Designing a Minibinder Against an SCP2 Domain

The surface covered by the binder was a largely helical face of an SCP2 domain-containing protein from Acidimicrobiaceae. Leucine, methionine and phenylalanine side chains made it greasy, with polar residues around the edges. The 63-residue starting binder laid two helices across it.

Target sequence: MGKWLSQEWIDDTKALGGDMPVRPGLGAKINYLVTDGPEGDAQYFWVVEDGRLSDAGLGELEGAELQMTMTYEDARSIQTGSLDANTAFMQGKLKVTGSDMSKLLQLLPITSSPEYRTLETKLAELTEF

Starting binder: SEEDERKYKDLLKLVADSKVMLEEMIQDKLDAGEINKKEAKEEQKNDDDFLEAVIQQFLDSIN

Folding the sequences together gives this model.
């Protein structure tokens, strides 16, 4: 069981995300900033290519197209499934910035899929919050 | 600006395509018995509100 926001959690994320269905042409490079945590701010990144997670890591990815920013509490709620990410965006809890909002919409077929819901559930089961 | 108008038009098309896709996913859940009709209406409203929020954020960014 990997501590949330640790390298083990990243490794679990990559393993589960790499098994997603292929969705040609859908992807984005995404930086995440989680603020106000018990150990300070944390950053991680995802690289989504053709509907699958091709890379992920701790820190900031140069050249990312989207930036997701949220507090530790809100991020934890999203990761555990108690807060819907789209709802969080509408409430101003998940702040999305970047040069092109169309990338957020291009991720919808992935994030709205049943396979993604399964991934979220499995990852939460592997994660120590 | 003329560039902003092109970006807006492109965004509205993507929103329209996204709405169709999300509506199809709701119908699939209904057909599978995963949600009832009340839950489907709630999900539809939430999806519509999300897409409107995306449009509003674009409009805010060009002002």
């Amino acid at each position: 069981m990997g501590k949330w926001l640790s390298q083990e959690w990243i490794d679990d994320t990559k393993a589960l995300g790499g098994d997603m269905p292929v969705r040609p042409g859908l992807g984005a490079k995404i930086n995440y900033l989680v603020t106000d945590g018990p150990e300070g701010d944390a950053q991680y990144f995802w690289v989504v290519e053709d509907g699958r997670l091709s890379d992920a890591g701790l820190g900031e990815l140069e050249g990312a197209e989207l930036q997701m920013t949220m507090t530790y509490e809100d991020a934890r709620s999203i990761q555990t499934g108690s807060l819907d990410a789209n709802t969080a965006f509408m409430q101003g809890k998940l702040k999305v910035t970047g040069s092109d909002m169309s990338k957020l919409l291009q991720l919808l077929p992935i994030t709205s899929s049943p396979e993604y819901r399964t991934l979220e559930t499995k990852l939460a089961e592997l994660t120590e919050f | 600006s003329e560039e902003d108008e092109r970006k807006y038009k492109d965004l509205l098309k993507l929103v329209a395509d996204s709405k169709v896709m999300l509506e199809e996913m709701i119908q699939d859940k209904l057909d599978a018995g995963e949600i009832n009709k009340k839950e489907a209406k709630e999900e539809q409203k939430n999806d519509d509100d999300f897409l409107e929020a995306v449009i509003q954020q674009f409009l805010d960014s060009i002002n």

All structures and binding effects described here were computed, and none was measured. Each variant was built from, and compared with, the best design up to that point, called the parent sequence.

Variant 1. The swaps were L14M, F50L and V54L. Binder Leu14, in the first helix, had touched target Ser102 and Leu105. In the second helix, Phe50 had lain against target Asn86, Phe89, Met90 and Leu108, and Val54 against Phe89 and Leu105. The set was predicted to be deleterious. Met14 lost Leu105, Leu54 traded Phe89 for Leu104, and Leu50 kept the same partners. All three stayed hydrophobic, so shape probably mattered.

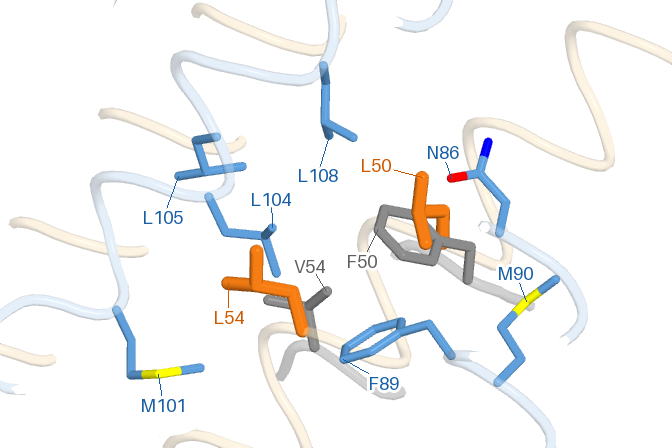
F50L and V54L near target Phe89, Met90 and Leu105, with old side chains in gray, new ones in orange and target residues in blue. These views use one predicted model apiece and draw its polar contacts as dashes; the text follows the consensus of the predictions, so the two can differ.

Variant 2. M21L, L51D and A53L came together. Binder Met21 had rested on target Leu108 and Pro109, Leu51 had grazed Leu105 and Leu108, and Ala53 had met Phe89. By the model, this variant was far less likely to bind. It could not be placed reliably on the target. A carboxylate beside leucines is a plausible liability, though the swaps could not be separated.

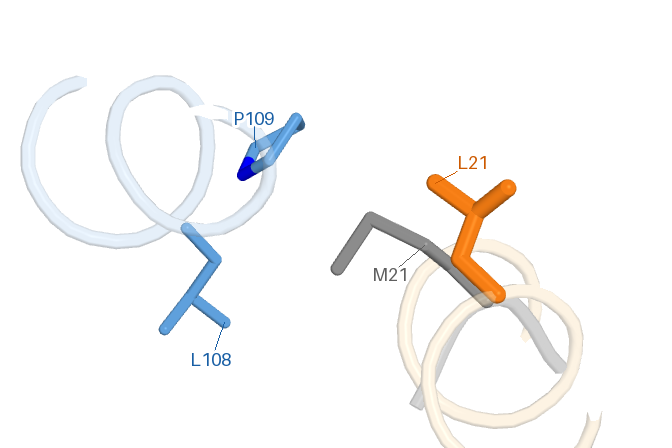
M21L beside target Leu108 and Pro109, with the variant overlaid on the parent's pose.

Variant 3. N46H replaced a second-helix asparagine that had only brushed target Thr87 and Met90. The swap was expected to help. His46 hydrogen-bonded to Thr87 and leaned on Met90, probably because an imidazole offers both polar nitrogens and a flat face, which suits a mixed surface. This became the parent sequence.

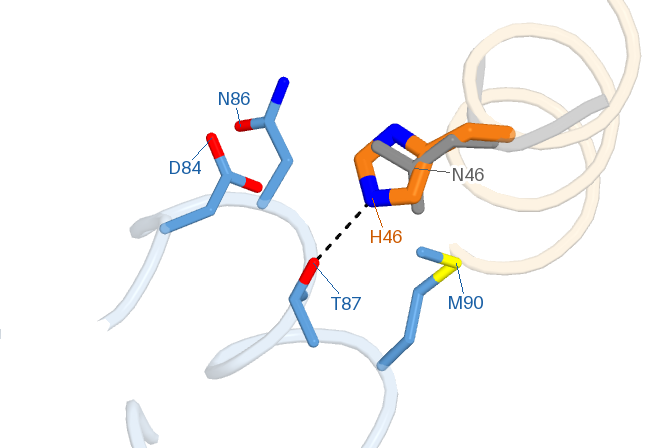
N46H with target Asp84, Asn86, Thr87 and Met90.

Variant 4. This variant combined L22E, D49K and F50G. Binder Leu22 had touched target Leu108, Asp49 had skimmed Met90, and Phe50 had covered the patch around Phe89. It underperformed badly in silico, and no dependable binding arrangement emerged. Glycine removes the ring and weakens helices, while glutamate suits a leucine neighbour poorly, so either could have contributed.

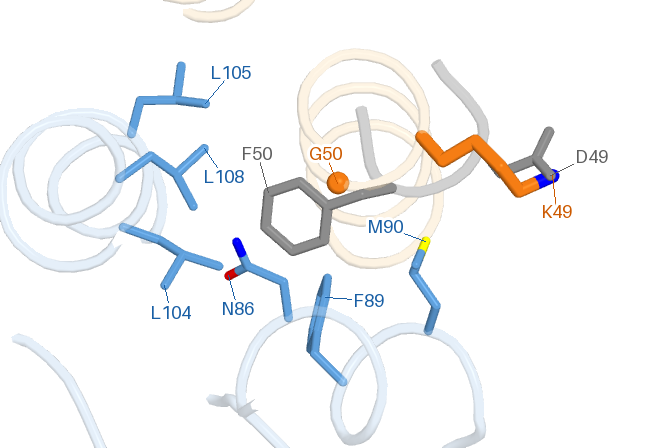
F50G and D49K near target Asn86, Phe89, Met90 and Leu108.

Variant 5. Next came L22F, D49N and Q57R. Binder Leu22 and Asp49 had sat by target Leu108 and Met90, respectively, while Gln57 had touched Phe89 and Met101 and hydrogen-bonded to the Val96 backbone. The combination was predicted to be neutral. Phe22 and Asn49 kept the old contacts. Arg57 lost Met101 and bonded to the Phe89 backbone instead, perhaps a roughly even exchange. The parent sequence stayed.

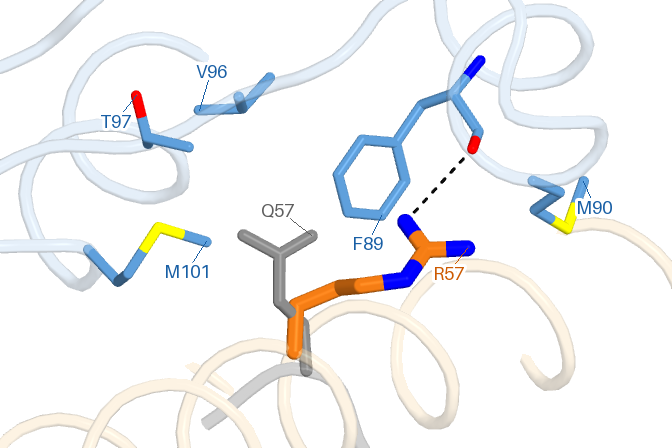
Q57R among target Phe89, Val96 and Met101.

Variant 6. D47W put a large aromatic residue in the binder's second helix, where Asp47 had made no lasting contact. The swap was expected to hurt severely. Trp47 reached target Asn86 and Leu108, but binder His46 lost its bond to Thr87 and Leu14 left Leu105. In this setting, the indole apparently disturbed more than it added.

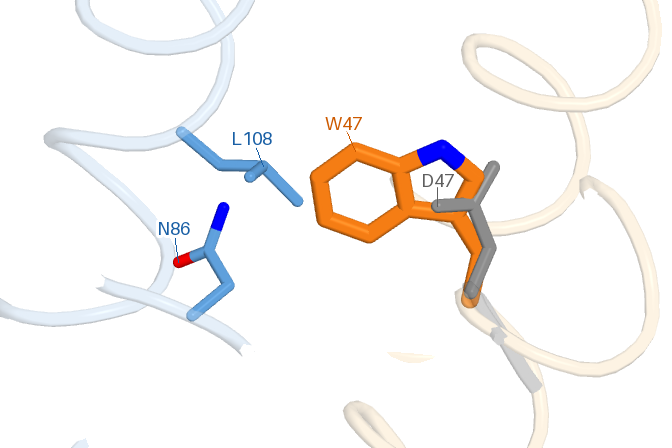
D47W beside target Asn86 and Leu108.

Variant 7. M21I was tested alone, at the binder position that had touched target Leu108 and Pro109. The variant was less likely to bind, by the model. Ile21 retained only Pro109, and small gains elsewhere did not compensate. The shorter, branched side chain probably could not reach Leu108 from this pose.

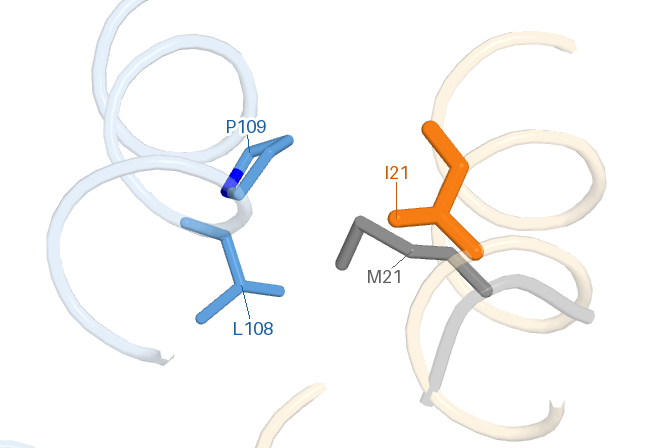
M21I with target Leu108 and Pro109.

Variant 8. Here M21I was joined by E42Q and L51D. Binder Met21 had met target Leu108 and Pro109, Glu42 had no persistent partner, and Leu51 had lain at the edge of Leu105 and Leu108. The trio was predicted to be strongly deleterious. Ile21 again touched only Pro109, Gln42 found no partner, and binder Leu14 and Gln57 lost Leu105 and Phe89, respectively. Asp51 remained near the target leucines, where shielding its charge from water may have been costly.

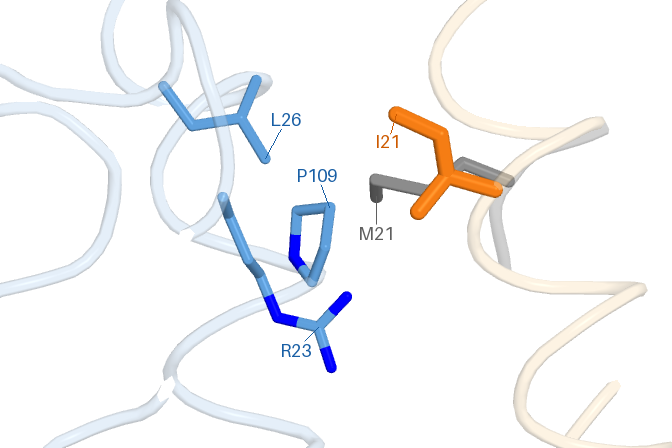
M21I near target Arg23, Leu26 and Pro109, with the parent binder overlaid on the new pose.

Variant 9. M25I changed a first-helix methionine that had rested against target Ser112. In silico, it performed about as well as the parent sequence, which was retained. Ile25 only grazed the serine, suggesting that this contact contributed little.

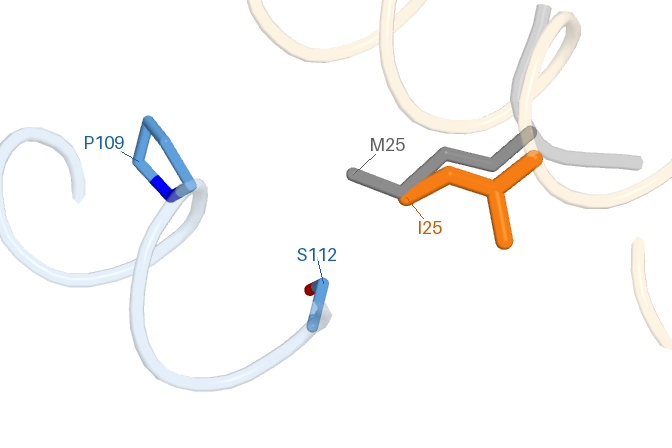
M25I near target Pro109 and Ser112.

Variant 10. M21I, E43Y and D47W were combined. Binder Met21 had contacted target Leu108 and Pro109, whereas neither Glu43 nor Asp47 had engaged the target consistently. The model made this variant far more likely to bind. The binder shifted: Tyr43 lay against Met90 and Gln91 and hydrogen-bonded to Gln91, Trp47 nestled among Phe89, Met90, Leu104 and Leu108, and Ile21 reached both Leu108 and Pro109. Binder Ser18, Met25 and Ile26 picked up Leu105, Asn86 and Met90, respectively. M21I and D47W had each hurt alone, so the tyrosine may have favored a pose that accommodated them, although E43Y was never tested by itself. All three were carried forward in the new parent sequence.

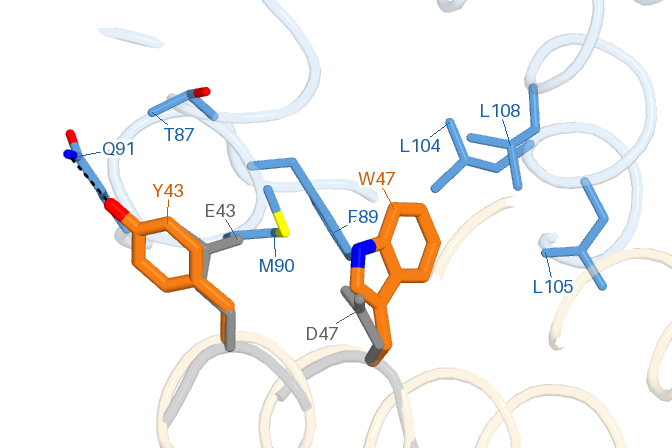
D47W and E43Y near target Phe89, Met90, Gln91 and Leu108, with the previous binder overlaid on the new pose.

Variant 11. L11A shortened a first-helix leucine that by now only skimmed target Ser102. The swap was predicted to be highly deleterious. Ala11 had no stable contact, but so small a loss hardly explained the result. The leucine may have supported the binder's own fold.

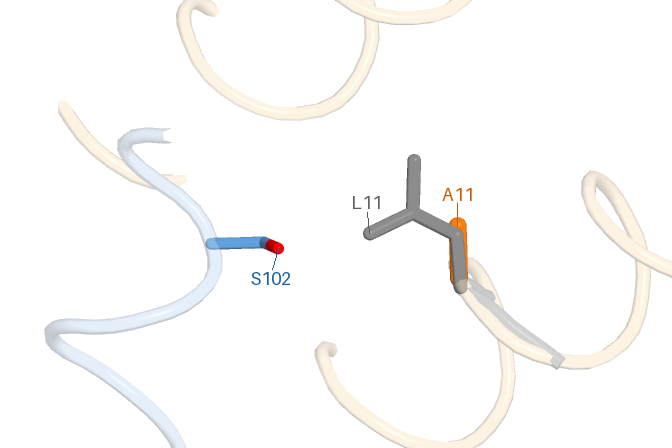
L11A beside target Ser102.

Variant 12. I26P altered the first-helix residue that had leaned on target Met90. The variant fell far short of its parent in silico. Pro26 scarcely reached Met90, and binder Ile21, Lys29 and Trp47 lost Pro109, Met90 and Leu108, respectively. Proline lacks the amide hydrogen that a helix uses, so backbone distortion probably compounded the lost contact.

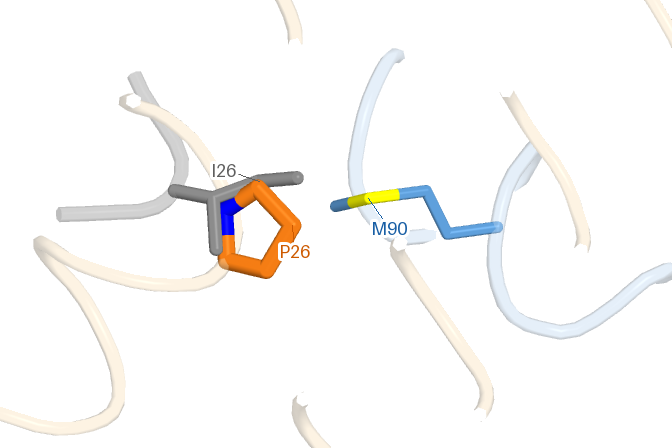
I26P beside target Met90.

Variant 13. I26Q placed a polar side chain at the same site, where binder Ile26 had met target Met90. It was expected to hurt. Gln26 made no lasting contact and Trp47 lost Leu108, despite a new bond from binder Gln57 to the Ser99 backbone. Since glutamine is comfortable in helices, the result suggested that the hydrophobic contact itself mattered.

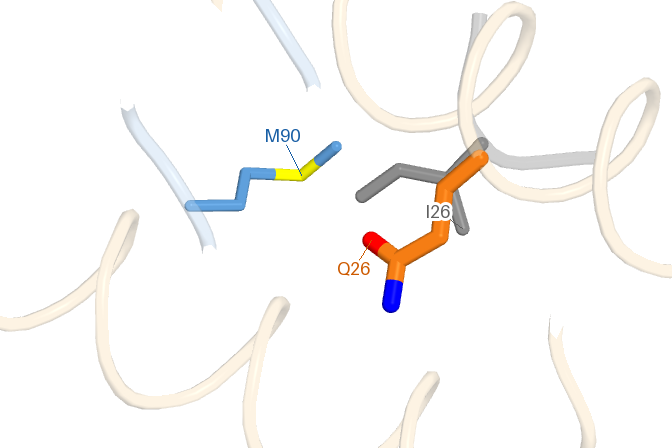
I26Q beside target Met90.

Variant 14. Y43W, H46N and W47H all lay in the second helix. Binder Tyr43 had engaged target Met90 and Gln91, His46 had touched Phe89 and Met90 and bonded to the Phe89 backbone, and Trp47 had spanned Phe89, Met90, Leu104 and Leu108. The modelled likelihood of binding dropped sharply. Trp43 touched Thr87, Met90 and Gln91 without the hydrogen bond, Asn46 bonded to the Met90 backbone, and His47 disengaged. Binder Lys29 also lost its salt bridge to Asp84, its bond to Thr87 and its contact with Met90. These losses probably acted together.

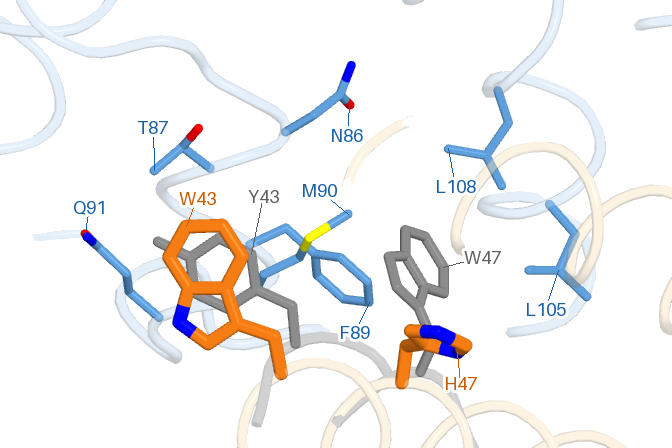
Y43W and W47H near target Phe89, Met90, Gln91 and Leu108.

Variant 15. L14V trimmed the binder leucine resting on target Leu105. This swap was predicted to be deleterious. Val14 still touched Leu105, so the contacts offered no explanation. Valine's smaller size and weaker helix preference were possible causes.

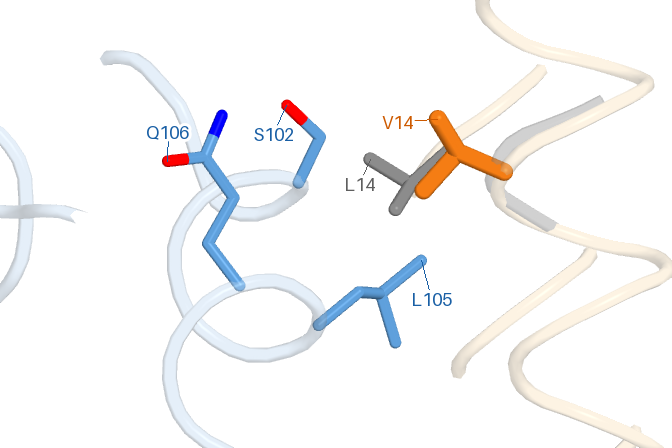
L14V near target Ser102, Leu105 and Gln106.

Variant 16. The swaps were L11Y, L22V and W47D. Binder Leu11 and Leu22 had only brushed target Ser102 and Leu108, respectively, while Trp47 had occupied the patch between Phe89 and Leu108. The variant underperformed by a wide margin in silico. The binder adopted another pose, with Tyr11 on Ser102 and Leu105, Val22 on Leu108, and Asp47 just grazing Asn86, Leu108 and Ser112. Losing the indole was a likely contributor, though it was not isolated.

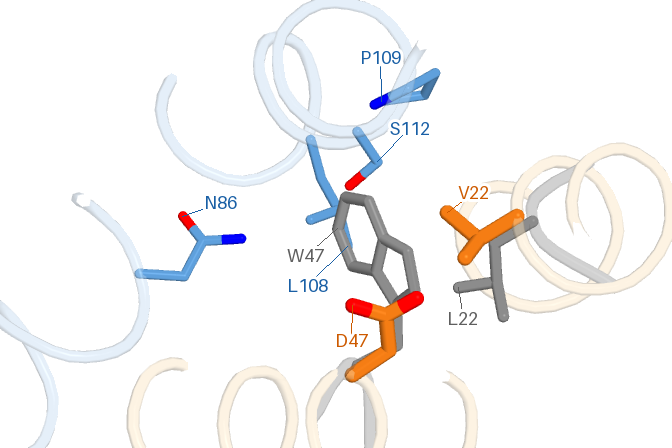
W47D and L22V near target Asn86, Leu108 and Ser112, with the parent binder overlaid on the new pose.

The best design overall was variant 10, which carried M21I, E43Y, N46H and D47W. It far outperformed the starting binder in silico, and its interface was predicted with confidence.

Final binder: SEEDERKYKDLLKLVADSKVILEEMIQDKLDAGEINKKEAKEYQKHWDDFLEAVIQQFLDSIN

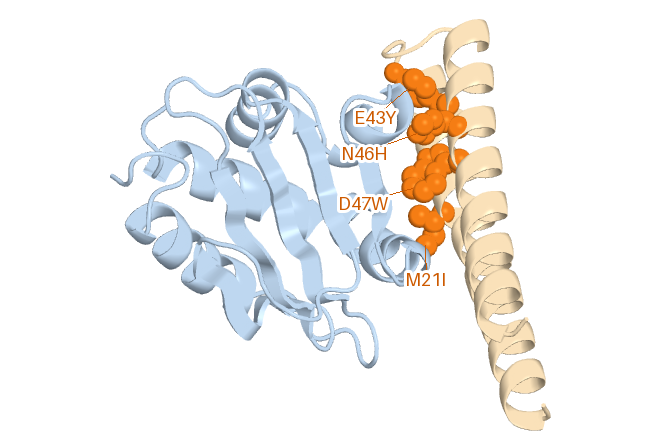
The final complex, with the target in pale blue, the binder in pale orange and side chains that differ from the start as orange spheres.

The predictions favored hydrophobic cover for target Phe89, Met90, Met101, Leu104, Leu105 and Leu108. Aromatic binder residues Trp47 and Phe50 supplied the centre, surrounded by aliphatic Leu14, Ile21, Ile26, Leu51 and Val54. The edges suited side chains that could both pack and make polar bonds: binder Tyr43 with target Gln91, His46 with the Phe89 backbone, Lys29 with Asp84 and Thr87, and Gln57 with the Gly98 and Met101 backbone.

Trp47 and Ile21 were favored only in combination with Tyr43. The predictions argued against shortening binder Leu11 or Leu14 and against proline or glutamine at position 26. Less certainly, because those swaps came in groups, they discouraged acids at positions 22 and 51 and the loss of the large rings at 47 and 50.